The starting design is a helical minibinder of 68 residues that lays its second and third helices against the strands and loops of its target, the tail terminator of an unclassified Emalynvirus (the sequence may be a single domain of that protein). Every structure and outcome described here comes from computation, not from experiment.

Target sequence: MFGVDPDPPAYPDGLALLVSLLTYRNPGLSVSEDAPRQRPEKYVRIEHLGGVEGPSGAFITPAFALQCYAMNTGDARRTCDDLLRQIKAAQFTHWDGVQIRAWETASLPHPFPDPAVSDRRRWQFAGSLGLSNL

Starting design: SERKKYVKELKSLYKRLRAAAKSEDDKAEAKELKKFVVKVIRSGKKKNFESQIELLKQFIAFIKKRRQ

Modelled complex:
């Protein structure tokens, strides 16, 4: 039927983008959405918090929490600090064919213990990452 | 003076965007984009100017293509 339009393209996958970017910047660091089944001493979980679409549909701003696990507080905090700096450095560049706009911090790195993981310290930071949907 | 040229071009593109944005959704998006223009100007970094200039051009083209 001529009047039936195809589905619009999927939004850029901001979670996959962050996993790919941060894994590249930190060789050997486990970065994933789900906790690894075999937990290394240091690893990072990225939780998707939804986000917003811009009013025109040309841009999206997905939101994330990045949870850094390590054997001690200093390593967990330093990992958060490093990842935050790396995300901010990626602003206004392209990664995996997606144009990265600005990062907006919602919370700076802070201690955030995980009651289900007693043998690790956890620090978290959160924010939103603007992506072009063009 | 290279920085001044980038600032002038970015501001000019933003004015063109506001003129092109006719629908309420496009106007609202243009308004949101102003804060990124300001952030880029404050940064002073060449790569940020270049990226934002290209993005505004792409958005203007996007708006105009939809009206055709």
């Amino acid at each position: 039927m001529f009047g039936v339009d195809p589905d619009p393209p999927a939004y850029p996958d901001g979670l996959a983008l962050l996993v790919s970017l941060l894994t590249y910047r930190n060789p050997g660091l486990s970065v994933s959405e789900d906790a690894p089944r075999q937990r290394p001493e240091k690893y990072v979980r990225i939780e998707h918090l939804g986000g917003v679409e811009g009013p025109s549909g040309a841009f999206i701003t997905p939101a994330f929490a990045l949870q850094c696990y390590a054997m001690n507080t200093g390593d967990a905090r330093r990992t958060c600090d490093d990842l935050l700096r790396q995300i901010k450095a990626a602003q206004f560049t392209h990664w995996d064919g997606v144009q990265i706009r600005a990062w907006e911090t919602a919370s700076l790195p802070h201690p955030f213990p995980d009651p289900a993981v007693s043998d690790r310290r956890r620090w978290q930071f959160a924010g939103s990452l603007g992506l072009s949907n063009l | 003076s290279e920085r001044k040229k980038y600032v002038k071009e970015l501001k000019s593109l933003y004015k063109r965007l506001r003129a092109a944005a006719k629908s309420e959704d496009d106007k609202a998006e243009a308004k949101e984009l102003k804060k990124f223009v300001v952030k880029v100007i404050r940064s002073g970094k060449k790569k940020n100017f270049e990226s934002q200039i290209e993005l505004l051009k792409q958005f203007i083209a996007f708006i105009k293509k939809r009206r055709q």

On helix 2, the binder's Asp25, Ala28 and Glu29 meet the target loop around Pro55 and Ser56, while Leu33, Phe36 and Val40 lie across the strands bearing target Phe59, Arg101 and Phe92. Helix 3 runs back alongside, from binder Asn48 on target Phe92 to binder Phe62 on target Ala58 and Leu134. Each candidate is made from, and compared with, the parent sequence, meaning the best design so far.

The first candidate carries p.Ser51Leu in helix 3. The serine rests against target Phe92 and hydrogen-bonds to both its backbone and target Gln99. This candidate underperforms in silico and is set aside. No reliable pose emerges for it, but a leucine side chain cannot form hydrogen bonds and is probably too bulky for a spot that suits serine.

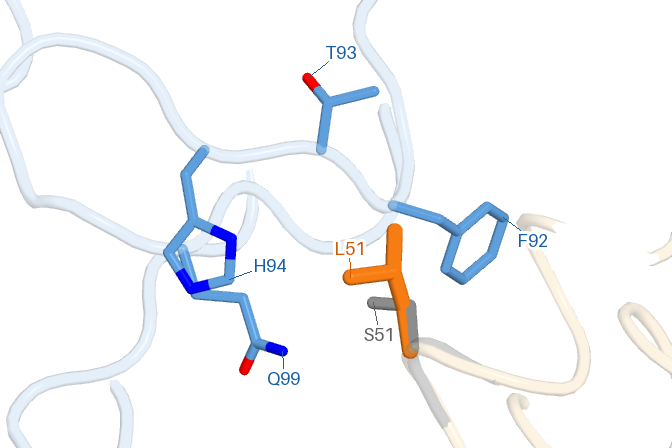
The change p.Ser51Leu, overlaid on the earlier design's pose near target Phe92, Thr93, His94 and Gln99, with the old side chain gray, the new one orange and target residues blue. Here and below, any dashes link polar atoms that lie close in one sampled model; some don't hold up in repeat predictions, and the text doesn't count them.

In helix 2, p.Phe36His replaces a ring that lies against target Arg101 and Ala102. The candidate outperforms the parent sequence in silico by a wide margin and takes its place. Histidine keeps those contacts and adds target Phe92, although binder Ser51 loses its hydrogen bond to Gln99 of the target. A smaller, more polar side chain plausibly makes a better neighbor for the charged arginine.

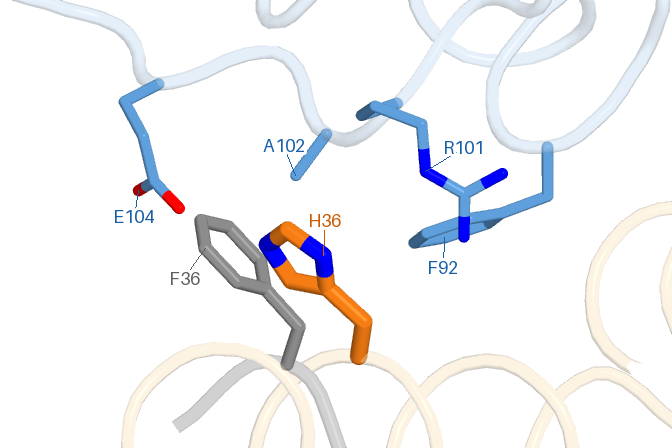
Binder p.Phe36His beside target Phe92, Arg101, Ala102 and Glu104.

The next candidate combines p.Leu33Trp and p.Glu54Ser. Leu33, in helix 2, sits on target Phe59, while Glu54, in helix 3, only grazes target His94 and Gln99. The pair underperforms badly in silico, and neither change is kept. The complex cannot be modelled with confidence. Crowding by the large tryptophan is a reasonable suspicion, but the effects of the two changes cannot be separated.

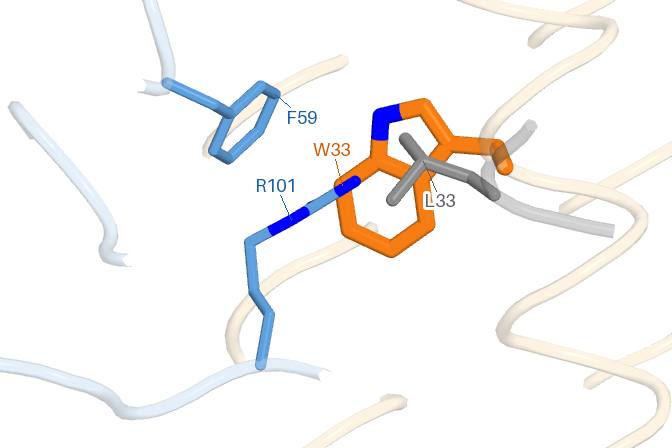
Binder p.Leu33Trp with target Phe59 and Arg101.

Toward the end of helix 3, p.Phe62Leu removes the ring that covers target Ala58 and Leu134. In silico the candidate underperforms, so Phe62 stays. Leucine only brushes target Leu134, and binder Arg66 loses its hydrogen bond to the target Ser56 backbone. Helix 2 gains some contact with the nearby loop, apparently too little to make up for the shorter reach of leucine.

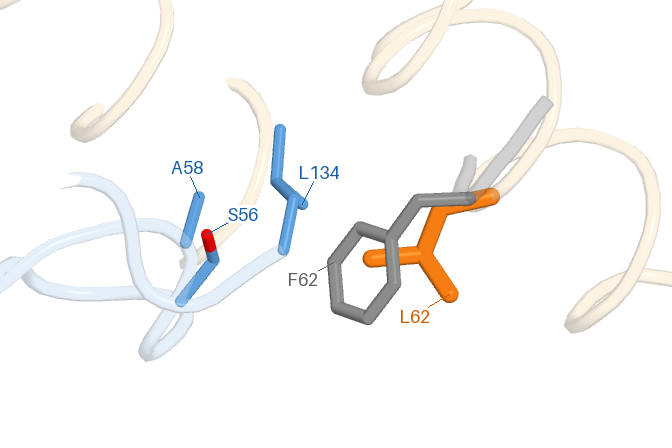
Binder p.Phe62Leu near target Ser56, Ala58 and Leu134.

At the same position, p.Phe62Tyr adds a hydroxyl to the ring lying on target Ala58 and Leu134. The result is level with the parent sequence in silico, and the change is not adopted. Tyrosine preserves the packing and hydrogen-bonds to the target Ser56 backbone, while binder Arg66 gives up its own bond there. One donor seems simply to replace another, with the aromatic ring doing the same work as before.

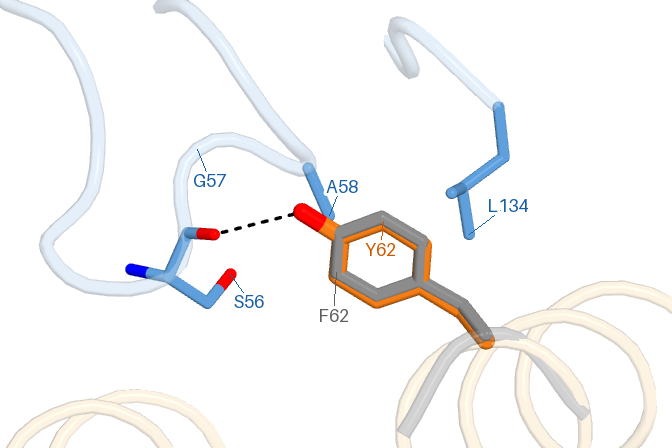
Binder p.Phe62Tyr alongside target Ser56, Gly57, Ala58 and Leu134.

With p.Val40Leu, a helix 2 side chain that leans on target Phe92 grows by one carbon. The candidate holds even in silico, and valine remains. Leucine meets the same ring. Binder Asn48 gains a hydrogen bond to the target Gln91 backbone, but the salt bridge from binder Lys39 to target Glu104 disappears, as does the hydrogen bond made by binder Arg66. Gains and losses may roughly cancel.

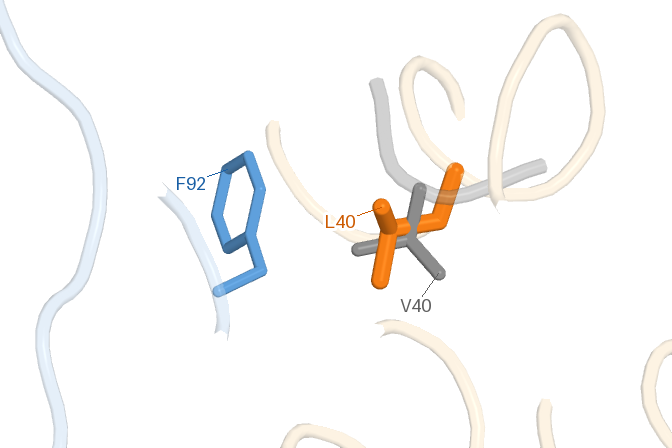
Binder p.Val40Leu against target Phe92.

The binder's own Phe59, in helix 3, contacts target Ser56, Ala58, Phe59 and Leu134, and p.Phe59Val makes it much smaller. This candidate underperforms heavily in silico and is dropped. Its placement on the target is uncertain. Valine probably cannot span the surface that the ring covers, and its branching next to the backbone is also less favorable in a helix.

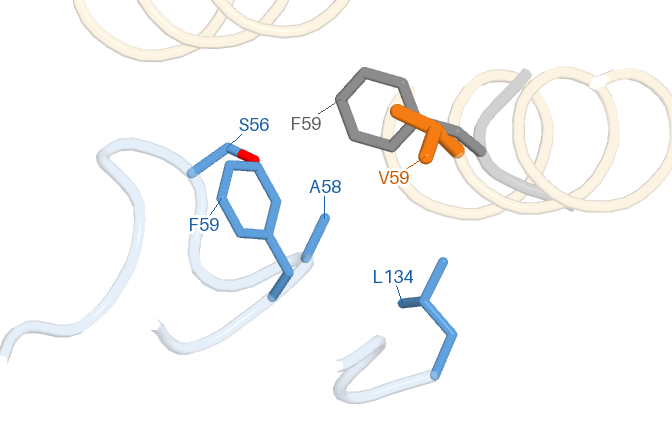
Binder p.Phe59Val among target Ser56, Ala58, Phe59 and Leu134.

One residue earlier, p.Gln58Phe replaces a glutamine that hydrogen-bonds to target Gln99. The candidate underperforms in silico by a large margin, leaving the parent sequence as it is. There is no dependable pose to inspect. The likely cost is the exchange of a flexible polar side chain for a rigid ring that offers the target's amide no comparable partner.

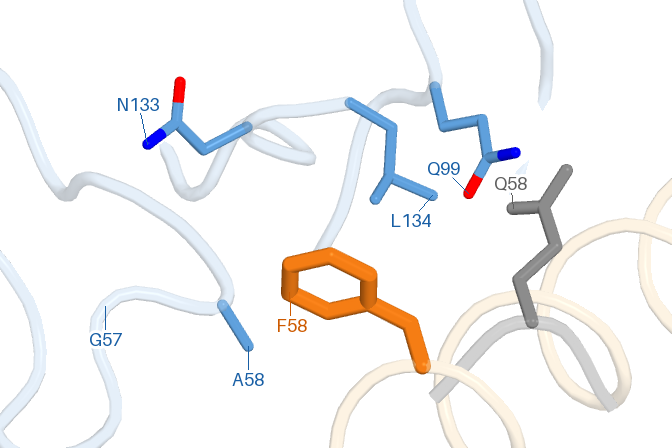
Binder p.Gln58Phe near target Ala58, Gln99, Asn133 and Leu134.

Two helix 3 changes come together in p.Leu55Phe and p.Gln58Glu. Leu55 nestles against target Phe59, Gln99 and Arg101, and Gln58 bonds to that same Gln99. In silico the candidate matches the parent sequence, and neither change goes forward. Glutamate retains the hydrogen bond, and the new phenylalanine extends to target Ala58, Ser132 and Leu134. Binder Phe59 meanwhile loses much of its contact, which suggests that the two rings compete for one patch of surface.

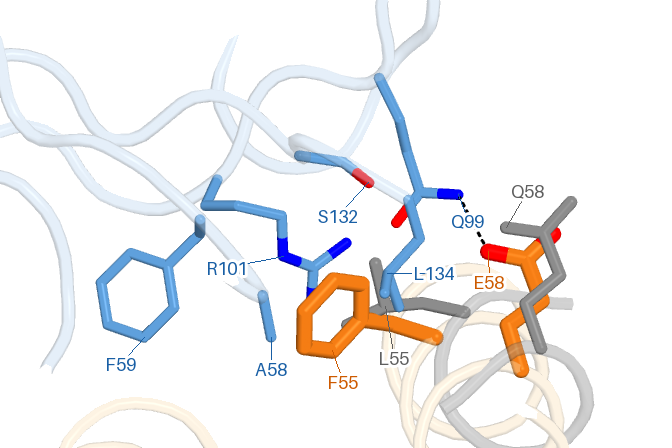
Binder p.Leu55Phe and p.Gln58Glu with target Ala58, Phe59, Gln99, Arg101, Ser132 and Leu134.

Back in helix 2, p.His36Glu replaces the histidine resting on target Phe92, Arg101 and Ala102. It outperforms in silico and becomes the new parent sequence. Glutamate maintains that packing and forms a salt bridge with the arginine, while the backbone of binder Ser51 gains a hydrogen bond to target Gln99. Charge complementarity is the likely explanation: from phenylalanine through histidine to glutamate, the side chain becomes a steadily better partner for target Arg101.

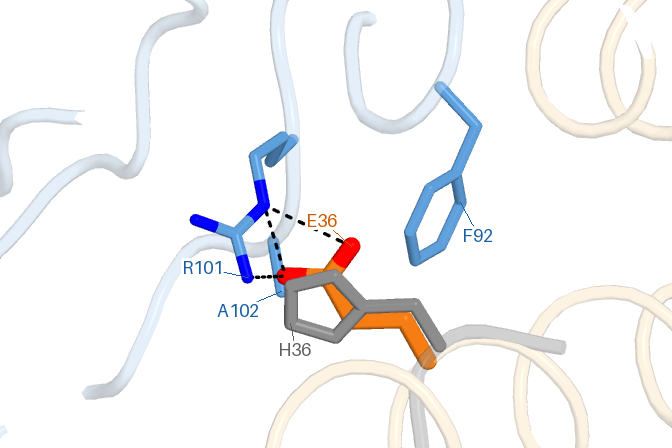
Binder p.His36Glu facing target Phe92, Arg101 and Ala102.

A single change, p.Leu33Tyr, now alters the helix 2 leucine seated on target Phe59. The candidate underperforms in silico, and leucine is retained. Tyrosine touches target Arg101 as well as Phe59, but binder Glu36 slips off target Ala102, and binder Phe59 loses target Ser56 and Leu134. A large ring here seems to unsettle its neighbors, a reading that also fits the earlier candidate containing tryptophan.

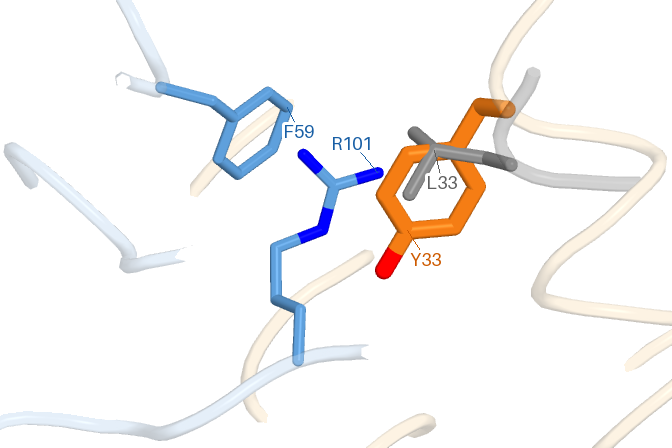
Binder p.Leu33Tyr next to target Phe59 and Arg101.

The valine that leans on target Phe92 is varied again with p.Val40Ile. The candidate is on a par with the parent sequence in silico and is not taken up. Isoleucine contacts the same ring; binder Asn48 gains hydrogen bonds to the backbone of target Gln91 and Phe92, and binder Lys39 loses its salt bridge. As with leucine, the extra carbon appears to be accommodated without any net benefit.

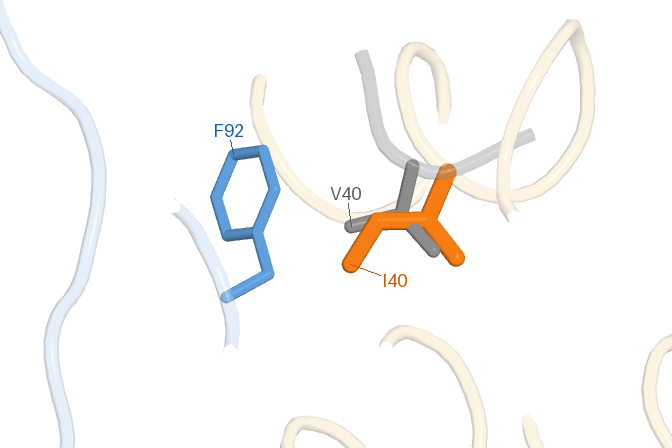
Binder p.Val40Ile against target Phe92.

With p.Glu36Arg, the charge is reversed on the residue that pairs with target Arg101 and lies against target Phe92 and Ala102. In silico the candidate underperforms severely, so glutamate stays. The binder adopts a different pose, in which the new arginine contacts target His94 and Leu134 and hydrogen-bonds to His94 and the Asn133 backbone. Repulsion from target Arg101, together with the lost salt bridge, probably disfavors the original arrangement.

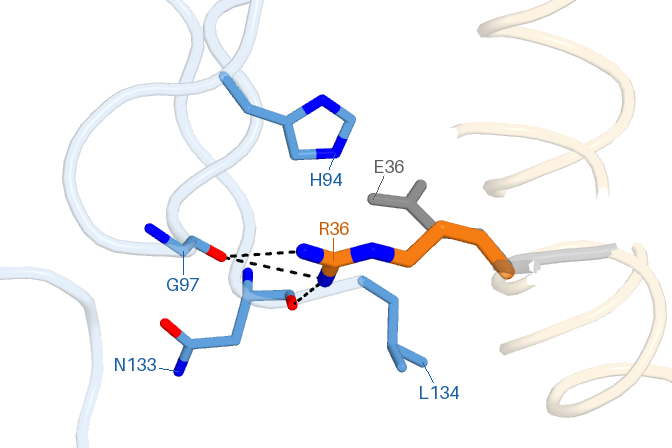
Binder p.Glu36Arg, with the old binder overlaid on the new pose, near target His94, Gly97, Asn133 and Leu134.

The change p.Glu54Gln neutralizes a helix 3 residue that only skims target His94 and Gln99. Performance in silico is essentially unchanged, and the parent sequence keeps its glutamate. Glutamine makes the same glancing contacts, so the charge at this peripheral position seems to matter little.

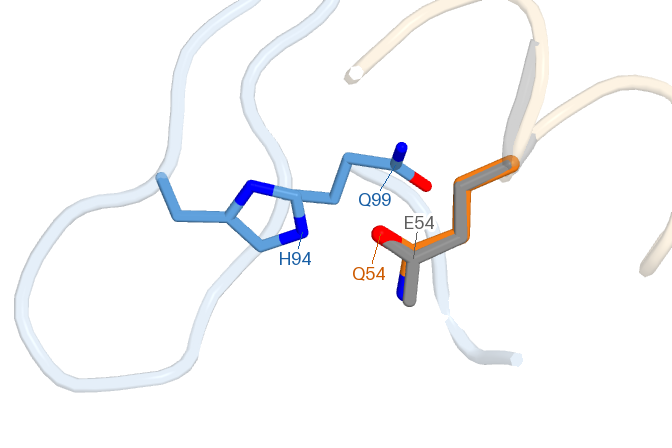
Binder p.Glu54Gln near target His94 and Gln99.

Early in helix 3, p.Lys47Ala trims a lysine that, in the parent sequence, makes only faint contact with target Phe92 and Thr93. The candidate ties in silico and is not carried forward. Alanine still just reaches the target's Phe92. The long, positive side chain apparently contributes little on balance.

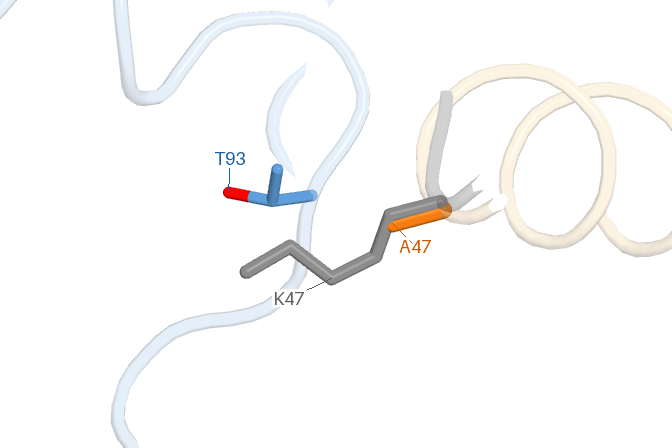
Binder p.Lys47Ala beside target Thr93.

Another candidate joins p.Lys39Gln with p.Lys47Glu. Lys39, in helix 2, rests on target Phe92 and forms a salt bridge with target Glu104, while Lys47 lightly brushes target Phe92 and Thr93. Together they outperform the parent sequence in silico, and both are carried forward. Gln39 stays on target Phe92 without the salt bridge, Glu47 settles against target Thr93, and binder Ser51 loses its hydrogen bond to the target Phe92 backbone. The contacts do not clearly explain the gain. Lowering the positive charge of this lysine-rich binder may help, but neither change can be credited alone.

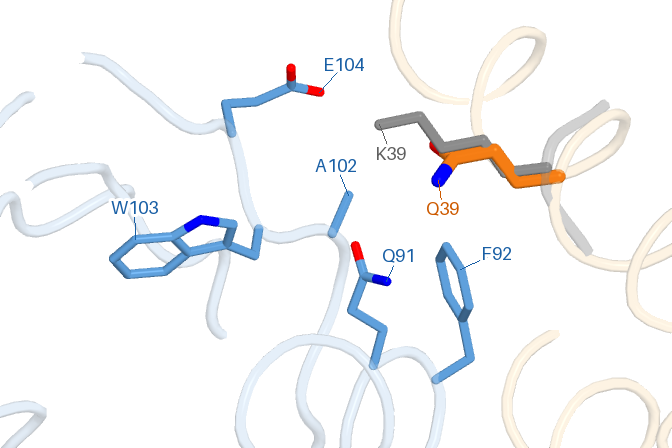
Binder p.Lys39Gln with target Gln91, Phe92, Ala102, Trp103 and Glu104.

The change p.Lys57Gln affects a helix 3 lysine with no lasting contact with the target. It makes no appreciable difference in silico and is left out. Glutamine likewise stays clear of the target, though binder Leu33 gains contact with target Arg101. Removing a positive charge is evidently not enough by itself, at least this far from the interface.

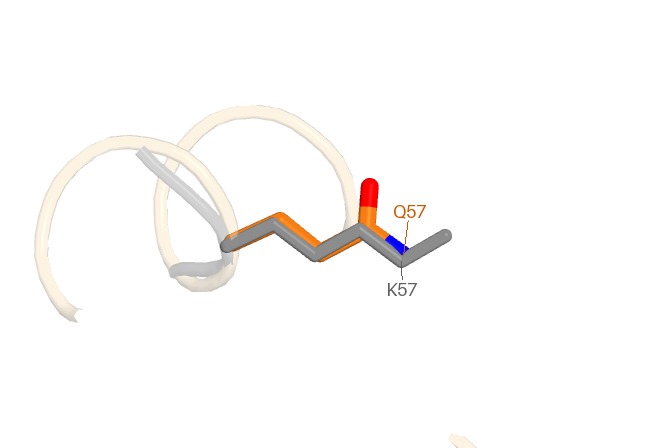
Binder p.Lys57Gln, with no target residue close enough to be drawn.

Near the binder's C-terminus, p.Arg66Tyr replaces an arginine that hydrogen-bonds to the backbone of target Ser56. The candidate runs level with the parent sequence in silico, and the arginine is kept. Tyrosine finds no consistent partner, but binder Arg67 takes over the hydrogen bond, which may explain why the loss goes unpunished. Binder Leu33 also shifts its contact from target Phe59 to Arg101.

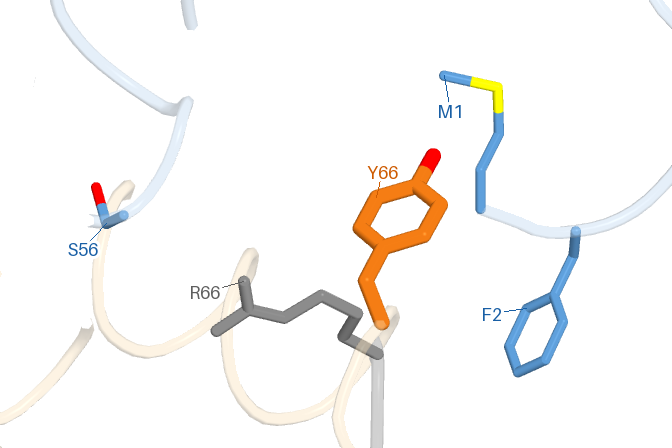
Binder p.Arg66Tyr near target Met1, Phe2 and Ser56.

The pair p.Val40Ala and p.Asn48Gly shortens two side chains, one from each interface helix, that both press on target Phe92. This candidate underperforms sharply in silico and is discarded. Alanine still contacts the ring and binder Ser51 joins it there, but glycine hardly reaches it. Thinner packing around the target's Phe92 may be responsible, as may the tendency of glycine to destabilize a helix; the share of each change is unknown.

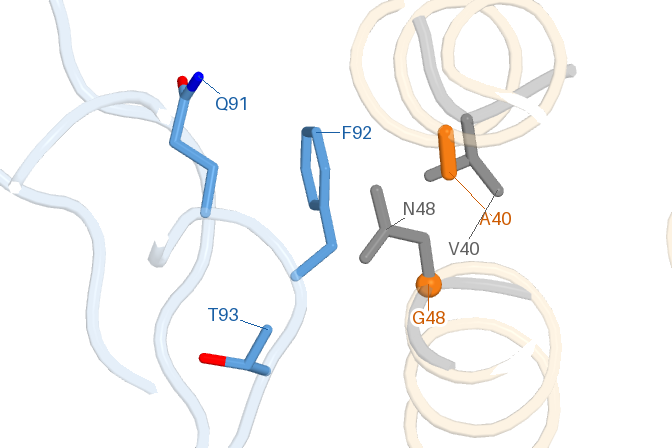
Binder p.Asn48Gly and p.Val40Ala around target Gln91, Phe92 and Thr93.

The best design overall therefore differs from the start by p.Phe36Glu, reached through histidine, together with p.Lys39Gln and p.Lys47Glu. It far outperforms the starting design in silico, and its interface is predicted with confidence.

Final design: SERKKYVKELKSLYKRLRAAAKSEDDKAEAKELKKEVVQVIRSGKKENFESQIELLKQFIAFIKKRRQ

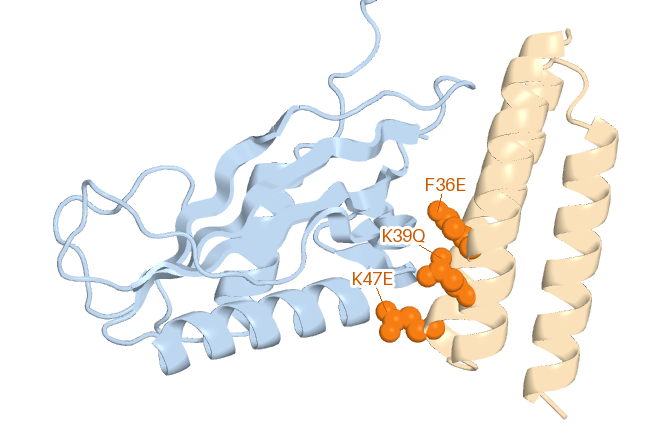
The whole final complex, with the target pale blue, the binder pale orange and the side chains that differ from the start shown as orange spheres.

For this target, the predictions favor a binder that answers Arg101 with negative charge and covers the surrounding hydrophobic surface with side chains of the right size. Binder position 36 is the clearest case: glutamate does best, histidine does much better than phenylalanine, and arginine is strongly disfavored. In the final model, binder Glu29 also pairs with target Arg101 while hydrogen-bonding to target Ser56.

The modelled packing calls for phenylalanine at binder position 59 and phenylalanine or tyrosine at 62, over target Ala58 and Leu134. Leucine serves at 33 and 55, against target Phe59. Around target Phe92, the predictions accept valine, leucine or isoleucine at binder position 40, supported by Asn48, and prefer Gln39 and Glu47, as a pair, to the original lysines. Target Gln99 is best served by polar neighbors, with a small serine at binder position 51 and glutamine at 58, where glutamate is tolerated alongside Phe55. Binder positions 54, 57 and 66 appear forgiving of the single changes tried.

The predictions argue against positive charge at binder position 36, large rings at 33 or 58, leucine at 51, smaller aliphatic side chains at 59 or 62, and cutting back 40 and 48 together.